# Side-chain swaps in a minibinder for peptidyl-tRNA hydrolase

The target is peptidyl-tRNA hydrolase from Methanolobus.

Target sequence: MKDMWEYKQVIVIPEDVEMSPGKLGVQVAHASITPILKNLNRFDEIKEWFDDGKQQKKVVLKIKNRSKLLNFRDKATDEGYICEVIRDAGRTEVEPGTITALGFFPMKSEDIDKLTKKLSLFS

Starting binder: SEKEKAKAELLKMARAAKGMSDKDAEKQVSEVIKQAGNLKQENEDDPEVQDVLWDIGPQLLALFAAYSNGEISVAELIADIEKVLTN

Predicted complex (target, then binder):
Amino acid sequence: MKDMWEYKQVIVIPEDVEMSPGKLGVQVAHASITPILKNLNRFDEIKEWFDDGKQQKKVVLKIKNRSKLLNFRDKATDEGYICEVIRDAGRTEVEPGTITALGFFPMKSEDIDKLTKKLSLFS
Amino acid sequence: SEKEKAKAELLKMARAAKGMSDKDAEKQVSEVIKQAGNLKQENEDDPEVQDVLWDIGPQLLALFAAYSNGEISVAELIADIEKVLTN
């Protein structure tokens, strides 16, 4: 809250996709690691999020539906944010290729807050 | 193959960290990780390179975290990275 320099990773979940707690946990994990593995060339920024006693802070937010999530992704990429849409493989309770999450690359809180301040915590 | 070229380049960089001060060796290892990311992006159309670097990336991150937490020395970090890159 006061620490706008603190690095955090934002993950956004669409509310119109029903997921069991276990499935949701897996999709959040995919949303967390995928943007990191795709952007190892930015390792200095990744270190600011996890190195030297940092806690890999994550914030999970919600958005009304998958259509709004994709519009939000488009806005984010147009503004230069690095993020990845997560699609489920379809082995379980959702259809194959269902969008389940949007994961952002970790960054300073002040930078991601500009984009995400209107979104509510997932709970 | 391009995947073997990628692994060989990373391995050469990791081996260059031997004999450096701890601070310089840590920086060199950070450069290895960054270069793995660059090679993955430069080779988006090569599925063998994608698969290899997708497998290697989490291992490099885990090793660096172990070093950063004080669980292994920088010398052990370099040795373990060499093992990852030669398998």
């Amino acid at each position: 809250m006061k620490d706008m320099w603190e690095y955090k990773q934002v993950i956004v979940i669409p509310e119109d996709v029903e997921m069991s707690p276990g499935k949701l946990g897996v999709q959040v994990a995919h949303a967390s690691i995928t943007p990191i593995l795709k952007n190892l060339n930015r390792f200095d920024e990744i270190k600011e999020w996890f190195d030297d006693g940092k806690q890999q802070k994550k914030v999970v937010l919600k958005i009304k539906n998958r259509s709004k999530l994709l519009n939000f992704r488009d806005k984010a990429t147009d503004e230069g944010y690095i993020c990845e849409v997560i699609r489920d493989a379809g082995r379980t309770e959702v259809e194959p290729g269902t969008i389940t999450a949007l994961g952002f690359f970790p960054m300073k809180s002040e930078d991601i807050d500009k984009l995400t301040k209107k979104l509510s915590l997932f709970s | 193959s391009e995947k073997e070229k990628a692994k060989a380049e990373l391995l050469k960089m990791a081996r260059a960290a031997k004999g450096m001060s701890d601070k310089d060796a840590e920086k060199q290892v950070s450069e290895v990780i960054k270069q793995a990311g660059n090679l993955k992006q430069e080779n988006e159309d090569d599925p063998e390179v994608q698969d290899v670097l997708w497998d290697i990336g989490p291992q490099l991150l885990a090793l660096f975290a172990a070093y950063s937490n004080g669980e292994i020395s920088v010398a052990e970090l370099i040795a373990d990275i060499e093992k990852v890159l030669t398998n």

All structures and binding effects described here were computed, and none was measured.

## The target's Asp51 and Asp44

Once Ser68Lys was made in the first trial, the binder was predicted to grip more loosely than the starting design, which remained the template (the best design so far). Ser68, on binder helix 3, had hydrogen-bonded to the target's Asp51, and lysine formed a salt bridge there instead. Exposed charge pairs may not repay the cost of immobilizing a long side chain.

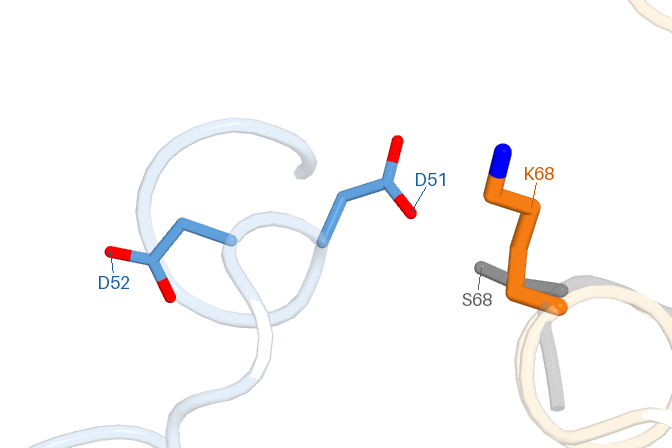
Ser68Lys beside target Asp51 and Asp52, with the old side chain gray, the new one orange and target residues blue. In every panel, a dashed line is a polar contact in that particular model; the description keeps to bonds found in a majority of the models.

Introducing Lys34Gly/Leu61Asn sharply lowered the predicted affinity. Lys34, on binder helix 2, had rested against the target's Asn41 and Phe43 and formed a salt bridge with its Asp44. Leu61, on helix 3, had touched target Leu40 and Phe43. The variant could not be placed reliably, and either the lost charge or the polar amide facing a greasy patch could have been responsible.

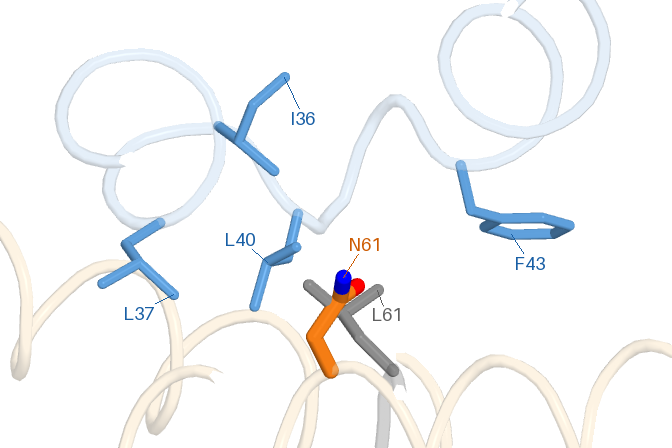
Leu61Asn with target Ile36, Leu37, Leu40 and Phe43.

In the model, Lys34Phe appeared to leave the binder far worse at binding, again without a trustworthy bound structure. A phenyl ring offers plenty of nonpolar surface but cannot pair with target Asp44, which suggested that lysine supplied more than packing.

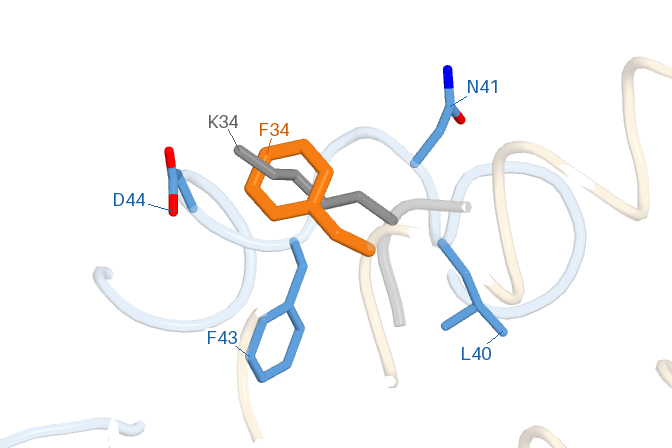
Lys34Phe with target Leu40, Asn41, Phe43 and Asp44.

With Ser30Tyr/Lys34Arg, predicted binding suffered badly, and the binder's position was uncertain. Ser30, on helix 2, had sat against target Phe43 and hydrogen-bonded to target Lys47, where tyrosine may have been too big. Arginine kept the charge at 34 but changed its shape, and the trial could not separate these effects.

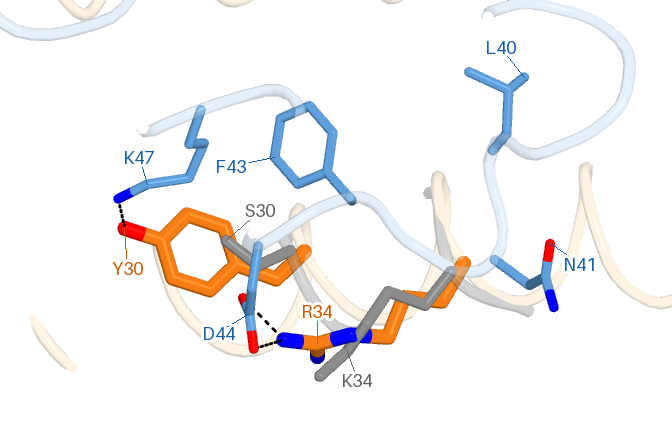
Ser30Tyr/Lys34Arg with target Asn41, Phe43, Asp44 and Lys47.

## Binder helix 3 along the target's nonpolar face

Owing to Phe64Trp, the modelled complex strengthened, and this variant became the template. Tryptophan kept phenylalanine's packing against target Phe43, Lys47 and Phe50 and added a hydrogen bond to Asp51. An indole, with its broad face and NH donor, plausibly suits a nonpolar patch bordered by an acid.

Nearby, binder Asn69 reached target Asp52, and binder Glu26 no longer sat near the like-charged Asp51. Binder Ser68 gave up its bond to Asp51, and binder Lys34 its contact with Phe43.

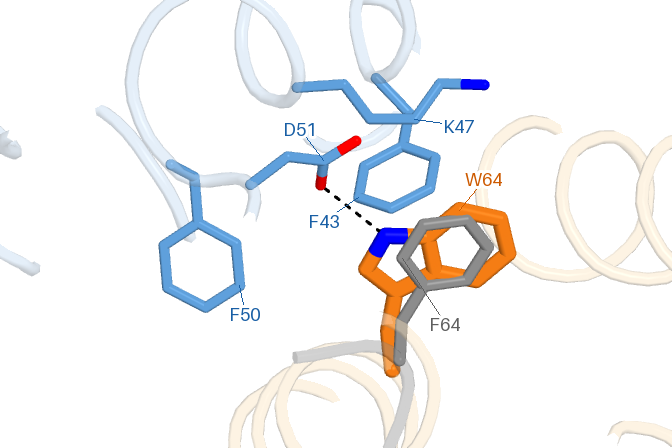
Phe64Trp with target Phe43, Lys47, Phe50 and Asp51.

Set against this template, Pro58Leu was predicted to bind better, so it was carried forward along with Trp64. Proline had touched only the target's Leu37, whereas leucine also reached the target's Ile33. The wider hydrophobic contact probably helped, and removing a proline may also have steadied helix 3.

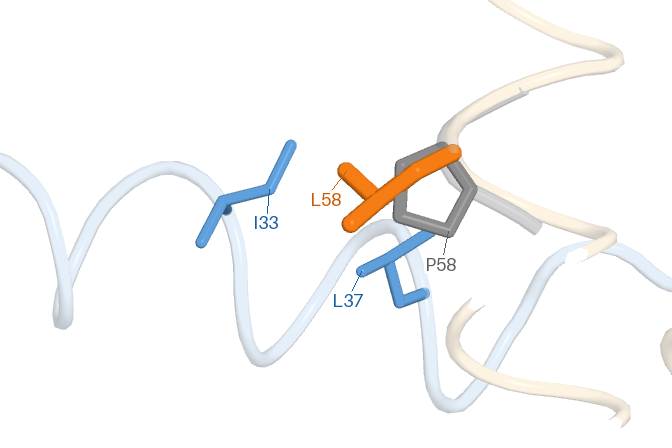
Pro58Leu with target Ile33 and Leu37.

## Around the target's Phe43 and Phe50

Once Lys34His was made, the computed grip was much looser than the template's. Histidine touched target Asn41 and hydrogen-bonded to its backbone, but lacked lysine's contacts with Phe43 and Asp44. Being shorter and mostly neutral, it was presumably a poor partner for the acid. Binder Gln41 also lost its hydrogen bond to the backbone of target Lys38, and binder Leu58 came off target Ile33.

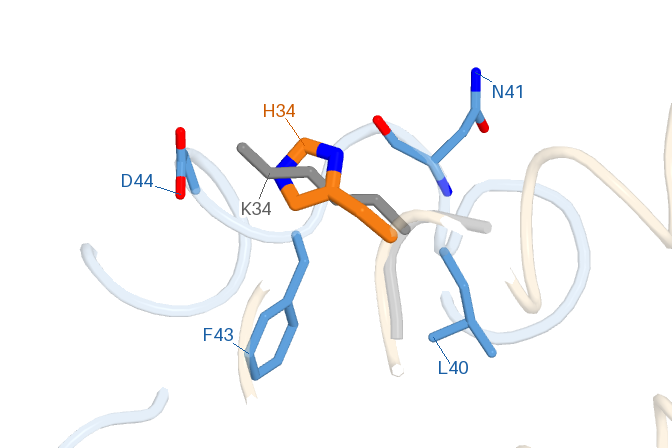
Lys34His with target Leu40, Asn41, Phe43 and Asp44.

Introducing Trp64Phe/Val84Ala lowered the expected affinity. Phenylalanine retained the ring packing but lost the hydrogen bond to target Asp51. Binder Glu26 was again close to that acid, although it gained a salt bridge with target Lys47. Position 84, on helix 4, made no lasting target contact with either side chain. The result agreed with the earlier gain from tryptophan, though an effect of Ala84 on the fold could not be excluded.

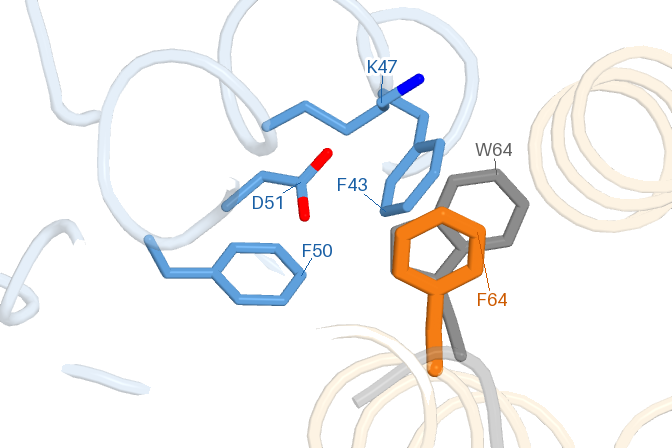
Trp64Phe with target Phe43, Lys47, Phe50 and Asp51.

In the model, Ile33Val/Ala65Ile left the binder much worse at binding. Both positions kept their partners: target Leu40 and Phe43 for 33, on helix 2, and target Phe50 for 65, on helix 3. However, binder Ser68 switched from the backbone of target Asp52 to Asp51, and binder Asn69 let go of Asp52. Crowding at 65 or looser packing at 33 was possible, but the contacts hardly explained so large a drop.

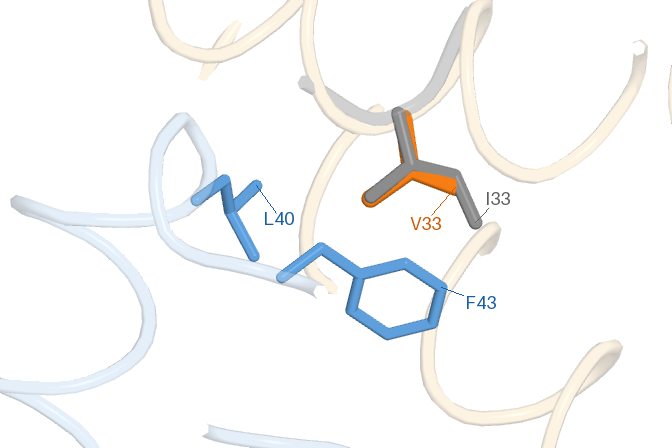
Ile33Val with target Leu40 and Phe43.

When Ser68Lys was tried on the current template, predicted binding was essentially unaffected, and serine was kept. Lysine traded the hydrogen bond to target Asp52's backbone for contact with Asp51, this time without a salt bridge. Binder Leu61 and Asn69 lost touch with target Phe50 and Asp52, respectively. The swap's cost evidently depended on the surrounding design.

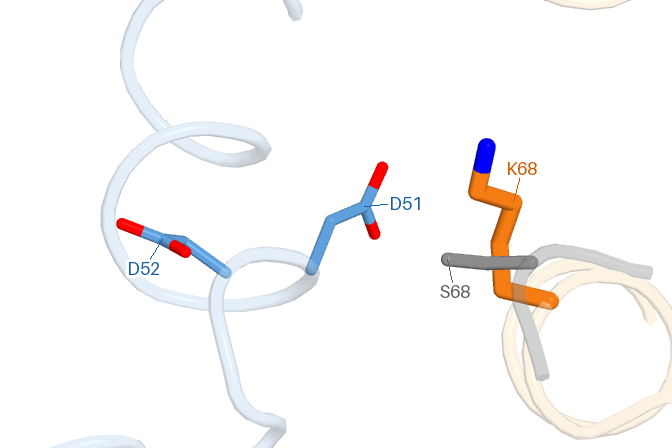
Ser68Lys with target Asp51 and Asp52.

Owing to Ile33Val/Leu61Phe, the predicted complex weakened. Valine kept isoleucine's partners, while Phe61 held on to target Phe43 and Phe50, left Leu40, and reached Ile36 and Ile46. Elsewhere, binder Gln41, Trp54 and Leu58 lost contacts with target Lys38, Thr34 and Ile33, respectively. The larger ring may have shifted the binder, but valine's share of the loss was unknown.

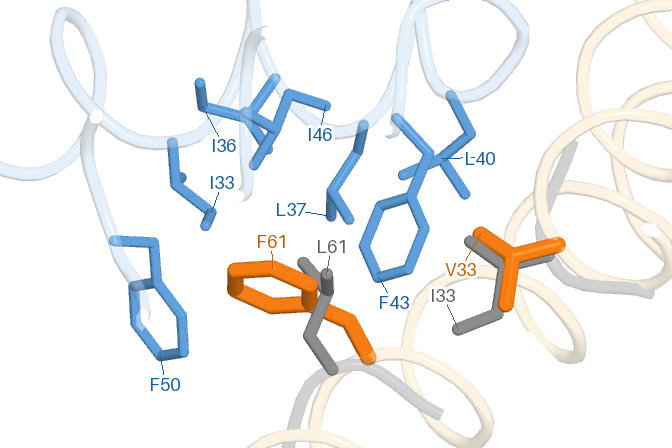
Ile33Val/Leu61Phe with target Ile36, Leu40, Phe43, Ile46 and Phe50.

## The target's Lys38 to Asn41 stretch and the interface edges

Compared with the template, Gly37Thr was predicted to bind far worse, and no dependable arrangement of the complex emerged. Gly37, on binder helix 2, had only grazed target Leu40 and Asn41. The helix may have passed too close to them to leave room for a branched side chain.

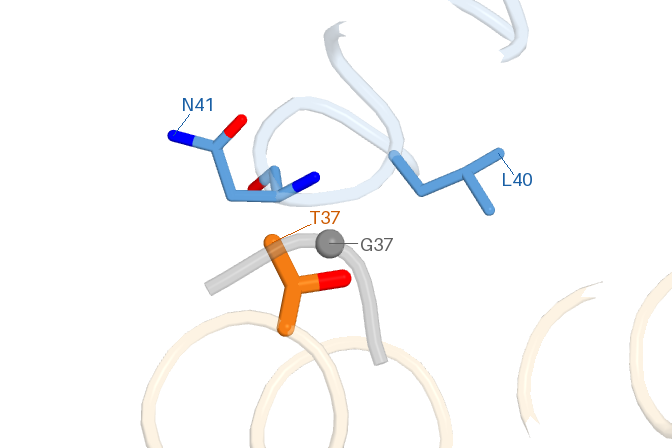
Gly37Thr with target Leu40 and Asn41.

Once Lys40Tyr/Ile56Leu was made, the binder was expected to grip more tightly, and both swaps entered the template. Lys40, on helix 2, had just brushed target Leu37, whereas tyrosine lay against target Lys38. Binder Trp54 gained contact with Lys38 too, while binder Leu61 left target Phe43.

An aromatic ring can cover a lysine's hydrocarbon stem, and the swap also removed a positive charge near that lysine. Position 56, on helix 3, had no consistent target contact before or after, but it could have acted through the fold, so the credit belonged to the pair.

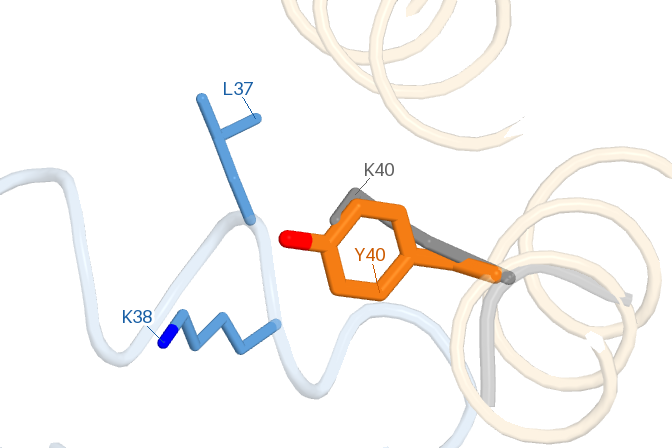
Lys40Tyr with target Leu37 and Lys38.

Introducing Ser68Ile reduced the computed affinity. Isoleucine leaned on target Asp51 and made a backbone hydrogen bond to target Lys54, but serine's bond to the Asp52 backbone disappeared. Binder Asn69 left Asp52, and binder Leu61 shifted from target Phe50 to Phe43. A branched hydrocarbon was probably a poor match for this acidic loop.

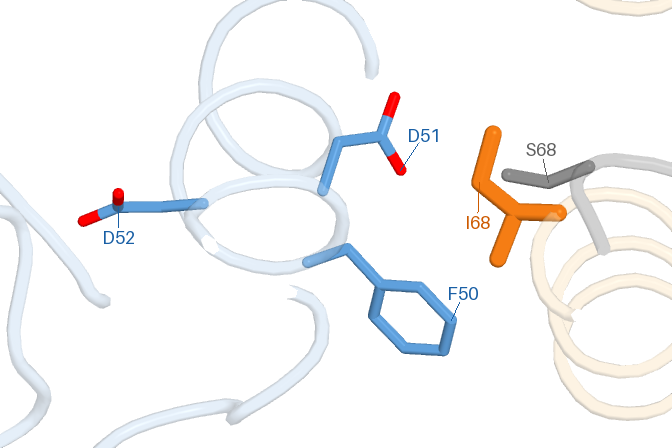
Ser68Ile with target Phe50, Asp51 and Asp52.

In the model, Gly37Leu appeared to make the binder far worse at binding, with no reliable placement on the target. Leucine favors helices and is nonpolar, yet it fared like threonine. Lack of space beside target Leu40 and Asn41 was the simplest inference from both trials.

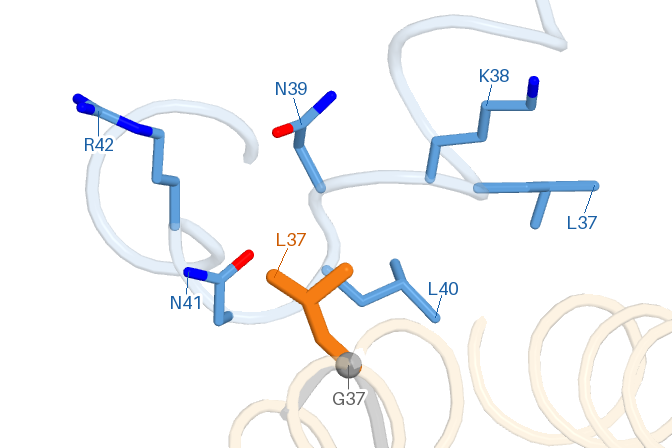
Gly37Leu, laid onto the earlier design's pose, with target Leu37 through Arg42.

As for Lys34Tyr, predicted binding suffered heavily. Tyrosine touched target Asn41 but lost both the Phe43 packing and the Asp44 salt bridge. New contacts from binder Asn38 to target Asn41 and from binder Ser68 to target Asp51 did not compensate. As with phenylalanine and histidine, a ring seemed unable to replace a slender, charged chain.

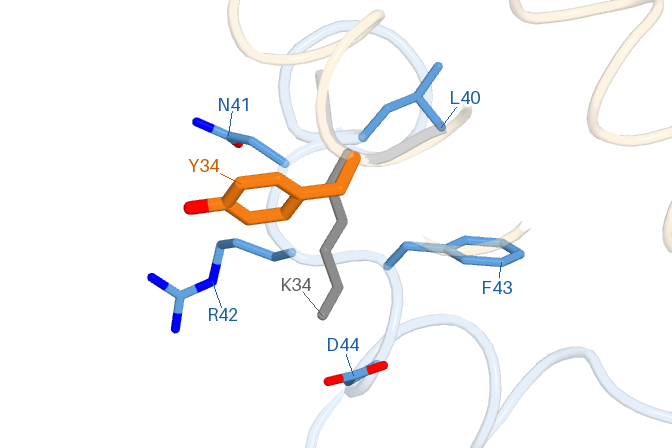
Lys34Tyr with target Asn41, Phe43 and Asp44.

Owing to Leu58Lys/Asn69Leu, the modelled complex weakened, and the template stayed unchanged. Lys58 still touched target Leu37 but no longer target Ile33, and Leu69 dropped asparagine's contact with target Asp52. A charge beside a nonpolar patch and a hydrocarbon near an acidic loop were both plausible liabilities.

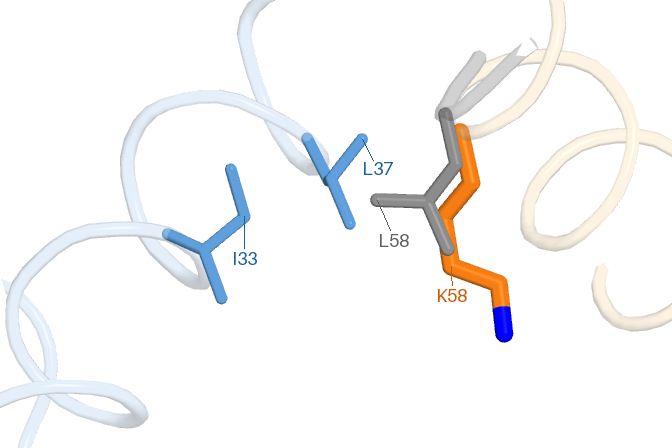
Leu58Lys with target Ile33 and Leu37.

## What the predictions favor on this target

The best design combined Lys40Tyr/Ile56Leu/Pro58Leu/Phe64Trp. It was predicted to bind far better than the starting binder, and its interface was modelled with confidence.

Final binder: SEKEKAKAELLKMARAAKGMSDKDAEKQVSEVIKQAGNLYQENEDDPEVQDVLWDLGLQLLALWAAYSNGEISVAELIADIEKVLTN

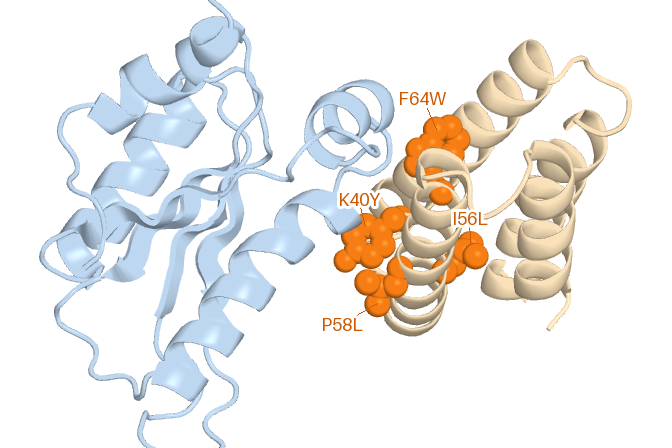
The final complex, with the target pale blue, the binder pale orange and side chains changed from the start as orange spheres.

The predictions favored nonpolar side chains from binder helices 2 and 3 covering the target's Ile33, Leu37, Leu40, Phe43 and Phe50. Binder Ile33, Trp54, Leu58, Leu61, Trp64 and Ala65 supplied that cover. The clearest evidence was for leucine over proline at 58, and for tryptophan at 64, where the ring also hydrogen-bonded to target Asp51.

Around that core, the models favored keeping binder Lys34 opposite target Asp44 and glycine at binder position 37. Binder Ser30 and Gln41 hydrogen-bonded to target Lys47 and the Lys38 to Asn41 stretch, respectively. A small polar serine at 68 suited the target's Asp52 loop, and neither replacement beat it. Tyrosine at binder position 40 looked useful against target Lys38, though it was tested only with Leu56.

The swaps most clearly to avoid were rings at binder position 34 and added bulk at 37. Shrinking binder Ile33, enlarging Ser30, Leu61 or Ala65, and making 58 or 61 polar also accompanied predicted losses, but only in paired swaps, so those warnings were less certain.